Interviewer: The target is a bacterial dehydrogenase related to the short-chain alcohol dehydrogenases.

Its sequence is: MRRLAPSHIVNITSVAARTGSPGEYVAYAATKAALDALTVGLARELAPQRIHVNAVSPGTIDTTIHARAGEPDRPARVAQRIPMQRPGQPEEIANAVAWLVSPEASYITATILEATGGL

The starting minibinder is: SREELREIREIFVEAVELDEDERAAAADGDDDAARPAVFTVVFNLPPGPTRERYLNALARRFGGPYREEAVRRIEEIIERLERARRAPQ

Predicted structure:
Amino acid sequence: MRRLAPSHIVNITSVAARTGSPGEYVAYAATKAALDALTVGLARELAPQRIHVNAVSPGTIDTTIHARAGEPDRPARVAQRIPMQRPGQPEEIANAVAWLVSPEASYITATILEATGGL
Amino acid sequence: SREELREIREIFVEAVELDEDERAAAADGDDDAARPAVFTVVFNLPPGPTRERYLNALARRFGGPYREEAVRRIEEIIERLERARRAPQ
């Protein structure tokens, strides 16, 4: 293990972990909440070893999956409830992950970084 | 690197697509389809006891019925990111 550069584990969770996703994805929300909790617990155990454990918790992300699932307008439909008035793009989540593993995030571990457009 | 960022983006898009399938199954209350959509990016952590402990802890927390699938998914993501780090660019 390199002693000068920390190692990173970044989990991808979901804002559903915080909201519970009532009436939609309650079981999925429970799964993501467990991952958030595991992130925090393991991060505290591994921090002395310079291993950072964080999560990025996305909100609504614009992908082609909604079209395949018979809900082609779901991202636009939910955009009205997002403070930023649009869904996020996959690249915006990828940028958050990339930043968390960069030297600029050197004091960050055990965080659940919500990337939700304000939800 | 640019190649690593591109691979992270592709992994995340794929993860969202798999998440939609798992969410749809979970909404029906189907226990067989209540598999966790676990996606983990491991960076600058070589193979060894710590990586293995993390993968085992994750698998144990998300239940025995889906342990092998969750570990396999995470190891695949690790391999993709490590391959992207080594790509000539």

All structures and binding effects here are computed, not measured.

R23M+V42N in the binder: keep or toss, binding-wise?

Designer: Either. Predicted binding is about the same, so the starting design remains the incumbent, our best so far. In the binder's first helix, Met23 lies against target Tyr25 and Tyr28 as arginine does, but without the hydrogen bond to Tyr28, which suggests that bond is dispensable. On the binder's strand, Asn42 rests on target Ile9, which valine only grazes.

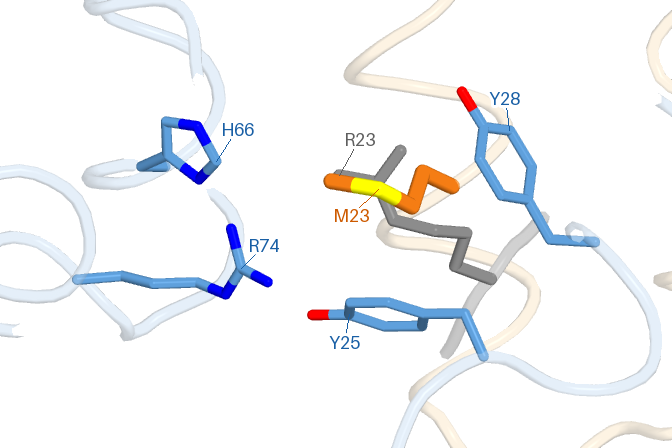
R23M beside target Tyr25 and Tyr28, with the old side chain gray, the new one orange and target residues blue. Throughout, dashed lines are the polar contacts of just the one model drawn; the text counts only contacts that most of the models share.

Interviewer: Assume A26W+V41K were introduced. Is binding predicted to drop?

Designer: Yes, it's predicted to drop. Binder Ala26 has no lasting contact, while Val41 pairs its backbone with target Val10 and sets its side chain against Val97. Burying a lysine's charge there could be costly, but the mutant can't be placed reliably on the target, and neither substitution is tested alone.

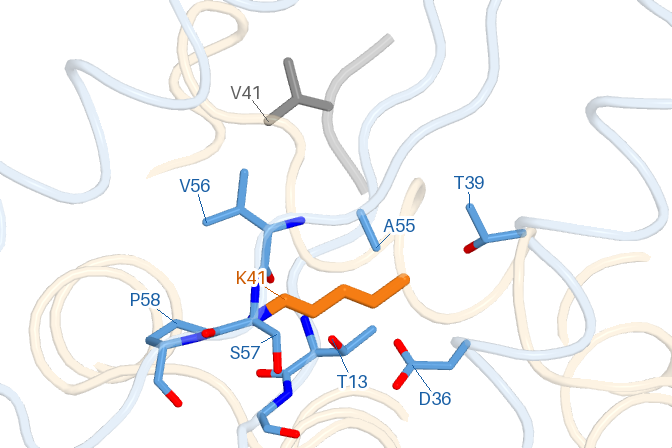
V41K laid onto the incumbent's pose, near target Thr13, Asp36, Thr39 and Val56.

Interviewer: How does T50A stack up against the incumbent?

Designer: Ahead on predicted binding, so it takes over. In the binder's second helix, Thr50 presses on target Leu46 and Ile51, whereas alanine only brushes them and Gln49. Meanwhile binder Arg53 gains contact with target Leu42. The smaller side chain may let this helix settle better, and alanine also favors helices more than threonine does.

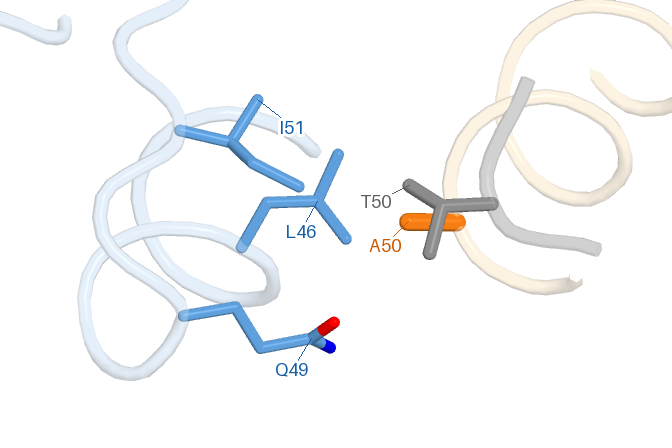
T50A with target Leu46, Gln49 and Ile51.

Interviewer: F12V+V16Y+F43Y: keep or toss?

Designer: Either. Modelled binding hardly moves, and the incumbent stays. Binder Val12 retains target Ala94 but trades Ile12 and Val97 for Ile93. Where binder Val16 meets only target Ile61, tyrosine also reaches Thr63, Ile65 and His66, hydrogen bonding to His66 and the Ile61 backbone. Binder Tyr43 repeats phenylalanine's contacts. Taken together, the added interactions bring no net benefit.

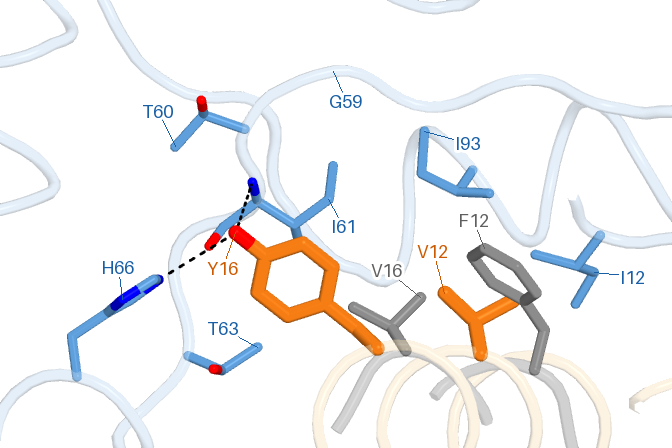
V16Y and F12V with target Ile12, Ile61, Thr63, His66 and Ile93.

Interviewer: Suppose F43W+A50I goes in. Is binding expected to fall?

Designer: Yes, it's expected to fall. Binder Phe43 makes a backbone hydrogen bond with target His8 and lies against His8 and Val101. Tryptophan, perhaps too bulky, keeps only a faint touch on His8. Binder Ile50 restores packing against target Leu46 and Ile51, while binder Arg53 loses target Leu42. Either substitution could be responsible.

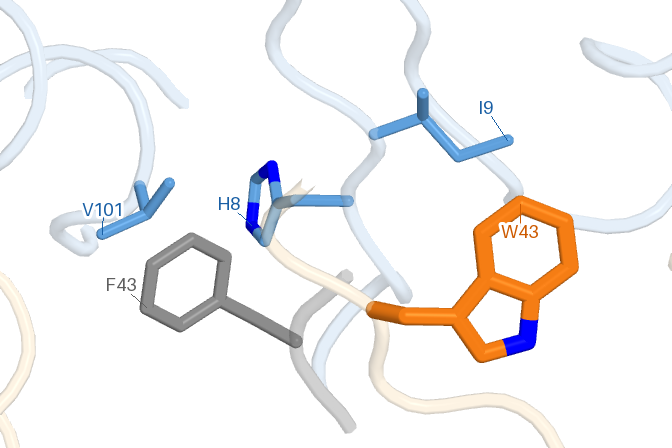
F43W with target His8, Ile9 and Val101.

Interviewer: How does E17K+A50T compare with the incumbent?

Designer: Behind it, in the predictions. Binder Lys17 keeps glutamate's contact with target Thr63 and adds His66. Binder Thr50 returns to target Leu46 and Ile51, and Arg53 again parts from target Leu42. Since this undoes a substitution that helps on its own, threonine is the likelier cause.

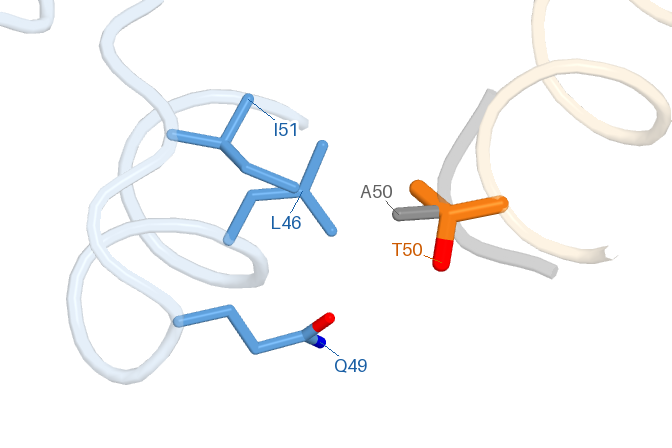
A50T with target Leu46, Gln49 and Ile51.

Interviewer: Keep or toss L18R+F43N?

Designer: Either. Computed binding is level, so nothing carries forward. Binder position 18 has no steady contact as leucine or arginine. Asn43 gives up target Val101 and the backbone bond to His8, bonding to the Pro6 backbone instead. Binder residues 39 to 41 also lose their hydrogen bonds to the target's strand, though binder Ile8 picks up Val101. The contacts don't explain why those losses cost so little.

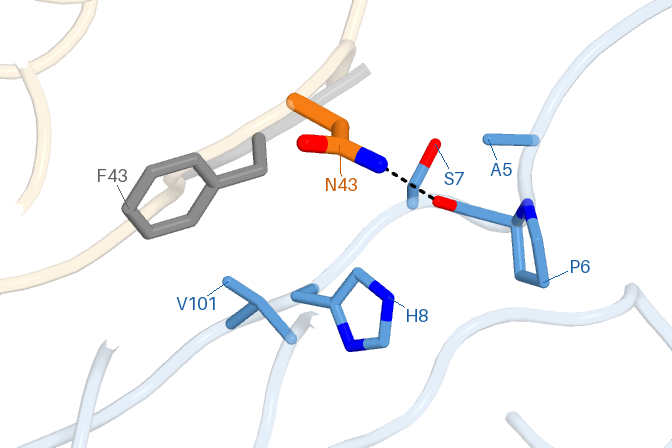
F43N with target Pro6, Ser7, His8 and Val101.

Interviewer: Assume R9G+L58P. Is binding predicted to drop?

Designer: Yes, and the predicted drop is steep. Binder Arg9 lies on target Ala94 and hydrogen bonds to Asn95, while binder Leu58 just skims target Leu35 and Leu38. The mutant has no trustworthy modelled position. Both sites are helical, so glycine's flexibility and proline's missing backbone hydrogen may undermine the fold itself.

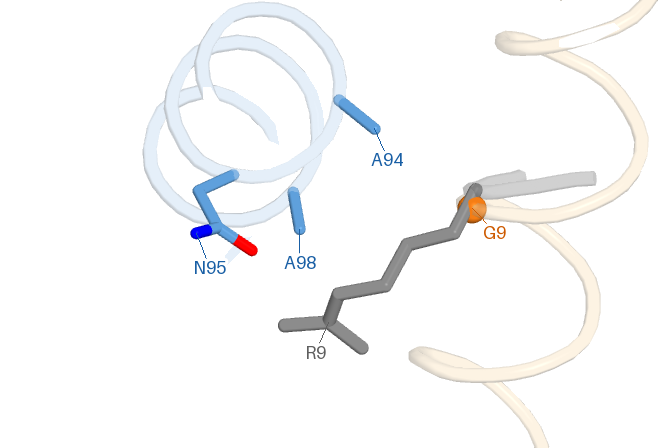
R9G with target Ala94, Asn95 and Ala98.

Interviewer: Where does D21E+F39P+F43K stand against the incumbent?

Designer: Ahead on predicted binding, and all three carry forward. Binder Glu21 touches target Ile65 more lightly than aspartate does. Pro39 preserves phenylalanine's packing and backbone bond with target Ile12, and may stiffen the binder's loop. Lys43 keeps target His8 and Val101 and adds a hydrogen bond to the Val101 backbone, a role suited to a long carbon chain ending in an amine. Nearby, binder Val41 gains target Val97, and Asn44 bonds to the backbone of target Pro6. The credit can't be divided.

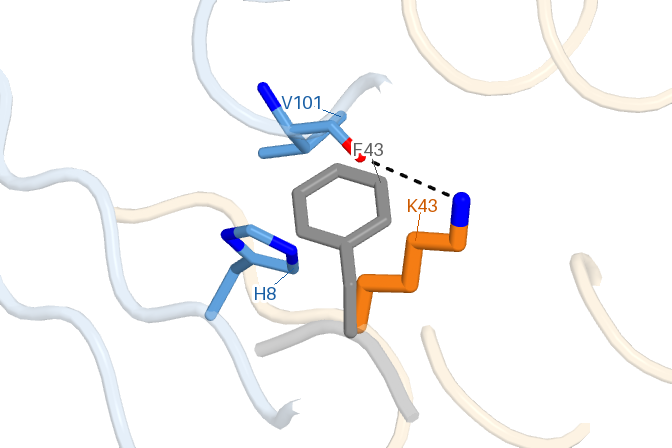
F43K with target His8 and Val101.

Interviewer: F12A+R23M: keep or toss?

Designer: Keep. Predicted binding improves greatly, making this the incumbent. Binder Phe12 spans target Ile12, Pro90, Ile93, Ala94 and Val97, while alanine meets only the last two. Yet binder Arg9, Val16 and Asp19 gain target Ala98, Ile93 and Ile12, respectively, as though losing the ring lets the helix seat better. Met23 retains target Tyr25 and Tyr28 while removing a positive charge near target Arg74. R23M makes little difference when paired with V42N, which points toward F12A without isolating it.

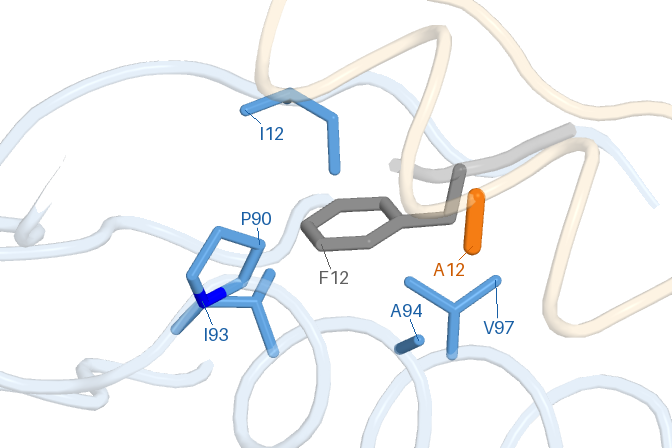
F12A with target Ile12, Pro90, Ile93, Ala94 and Val97.

Interviewer: If F62V were introduced, would predicted binding drop?

Designer: Yes, predicted binding weakens. From the binder's second helix, Phe62 covers Thr31, Ala34, Leu35 and Leu38 on a target helix. Valine holds none of them steadily, and binder Tyr54 loses target Leu42. Valine seems too short to cover this largely nonpolar patch.

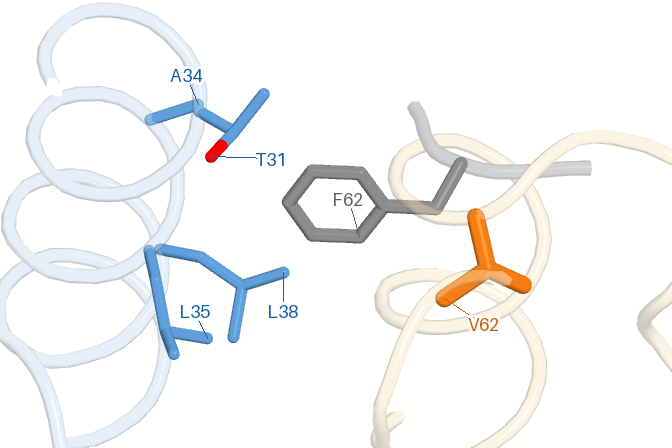
F62V with target Thr31, Ala34, Leu35 and Leu38.

Interviewer: How does I8W+V41L stack up?

Designer: Far behind the incumbent on modelled binding. Binder Ile8 contacts target Ala98 and Val101, but tryptophan keeps only Val101. Leu41 retains valine's contacts and adds target Ile12, while binder Glu22 loses its salt bridge to target Lys32. Both larger side chains face the same target helix, so crowding is plausible, though these modest contact changes don't fully explain so large a loss.

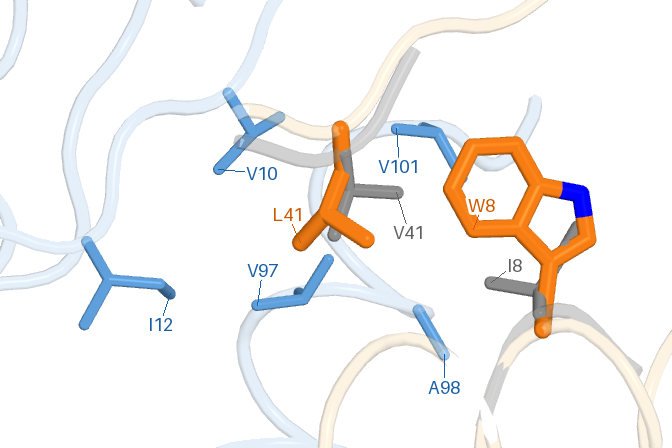
V41L and I8W with target Val10, Ile12, Val97, Ala98 and Val101.

Interviewer: A15F: keep or toss?

Designer: Toss; computed binding worsens. Binder Ala15 scarcely reaches target Ile12, and phenylalanine settles against it. But binder Asp19 loses that same residue, and Glu22 loses both target Tyr28 and the salt bridge to Lys32. The ring appears to gain its contact by displacing others along the helix.

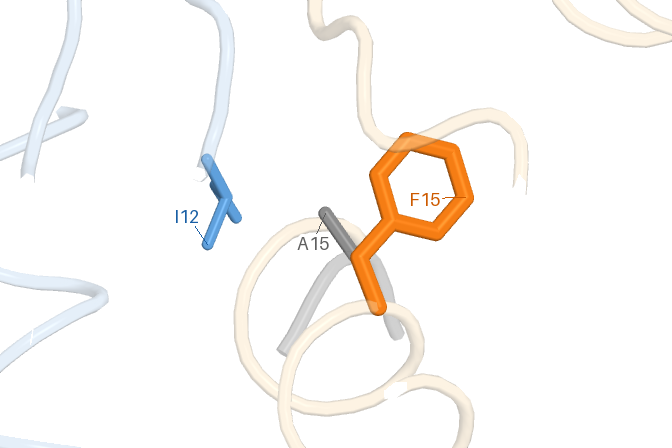
A15F with target Ile12.

Interviewer: Assume F62Y. Is binding predicted to drop?

Designer: No, it's predicted to stay level, and the incumbent keeps Phe62. Tyrosine's packing narrows to target Thr31, but it hydrogen bonds to the backbone of Thr31 and Leu35. Those bonds may offset the lost nonpolar contact.

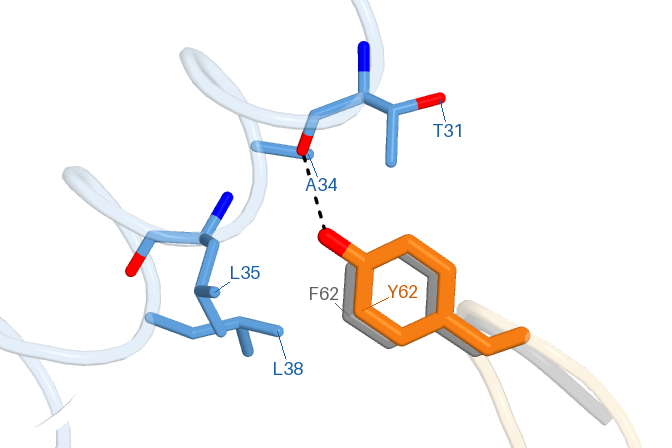
F62Y with target Thr31, Ala34, Leu35 and Leu38.

Interviewer: How does V16M+K43H+Y54W fare against the incumbent?

Designer: It's predicted to fall behind. Binder Met16 adds target Ile12 and Ile61 to valine's contacts. His43 lacks lysine's bond to the backbone of target Val101. Trp54 spreads onto target Leu38 but forfeits tyrosine's hydrogen bond to Asn11. Binder Asp19 and Glu22 suffer the same losses as with A15F. Extra packing apparently fails to repay the lost interactions, though no single substitution can be blamed.

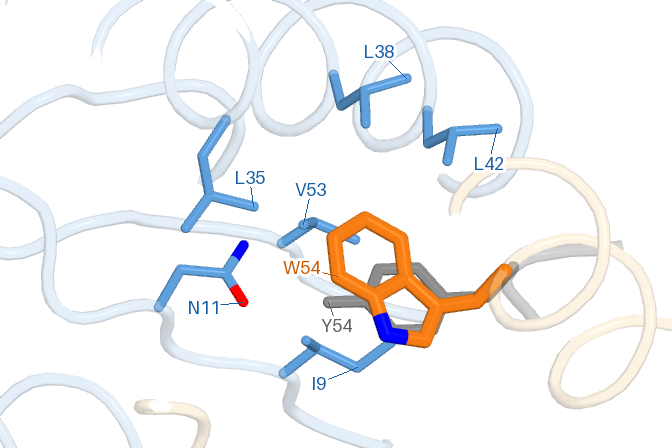
Y54W with target Ile9, Asn11, Leu38 and Leu42.

Interviewer: Keep or toss A57M?

Designer: Either. Predicted binding is essentially unaffected, so Ala57 stays. Both side chains reach from the binder's second helix to target Leu42, and methionine's extra length finds no new partner.

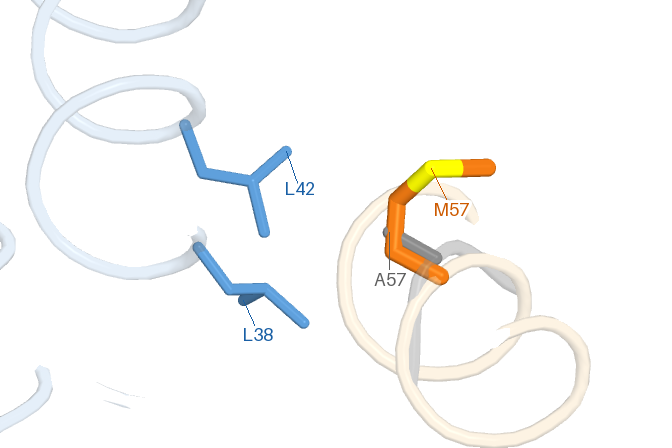
A57M with target Leu38 and Leu42.

Interviewer: Suppose E20V+K43D+A57F goes in. Is binding expected to fall?

Designer: Yes, it's expected to fall sharply. Binder Val20 meets target Ile65 as glutamate does. Asp43 loses target Val101 and the backbone bond to His8, and neighboring Asn44 lets go of target Pro6. Phe57 leaves target Leu42 for Ala34, Leu35 and Leu38, while binder Arg61 loses Leu38. The short, charged aspartate may loosen the strand and the ring may shift the helix, but their effects can't be separated.

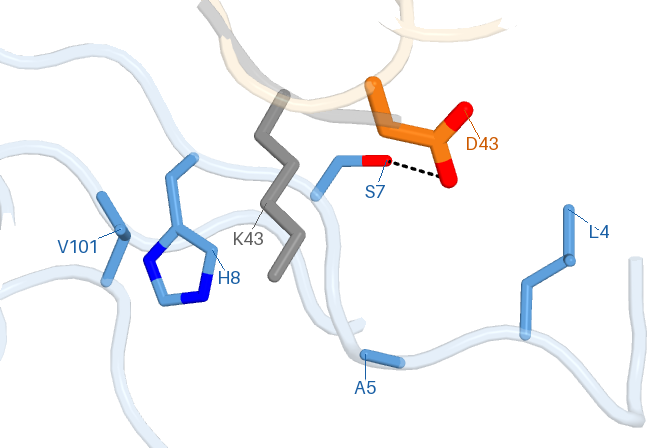
K43D with target Ser7, His8 and Val101.

Interviewer: Which design comes out best overall?

Designer: The one carrying F12A+D21E+R23M+F39P+F43K+T50A. It is predicted to bind far better than the start, with a confidently modelled interface.

Its sequence is: SREELREIREIAVEAVELDEEEMAAAADGDDDAARPAVPTVVKNLPPGPARERYLNALARRFGGPYREEAVRRIEEIIERLERARRAPQ

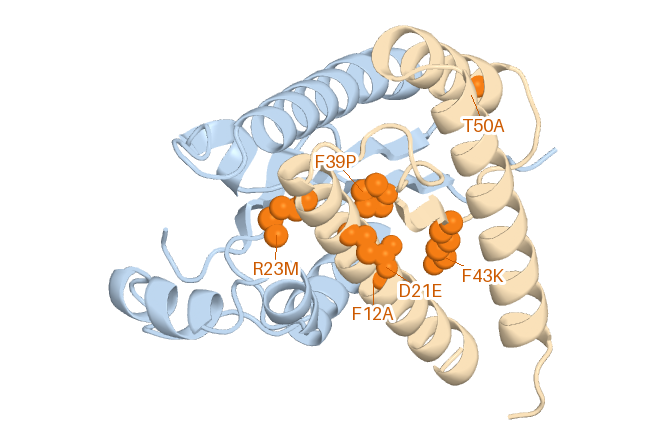
The final complex, with the target pale blue, the binder pale orange and side chains that differ from the start as orange spheres.

Interviewer: What does this target want from a binder?

Designer: The predictions favor a strand paired with the target's His8 to Ile12 stretch, supported by two closely fitting helices. Binder Pro39, Val41 and Lys43 supply the backbone pairing, with a compact nonpolar side chain at 41 and a long hydrogen bond donor at 43.

On the binder's first helix, they favor modest side chains: Ile8, Ala12 and Val16 facing the target helix from Pro90 to Val101, and Ala15 near target Ile12. Farther along, acidic Asp19 and Glu22 pair with target Lys32, and Met23 covers target Tyr25 and Tyr28. On the second helix, they favor alanine at 50, Tyr54 bonding to target Asn11, and phenylalanine or tyrosine at 62.

Single substitutions argue against a ring at binder position 15, threonine at 50 and valine at 62. Combined ones argue, less surely, against extra bulk at 8 and 41, lysine at 41, tryptophan or aspartate at 43, and helix breakers at 9 and 58. Throughout, predicted binding seems to depend less on how much one side chain touches than on whether it lets its neighbors fit.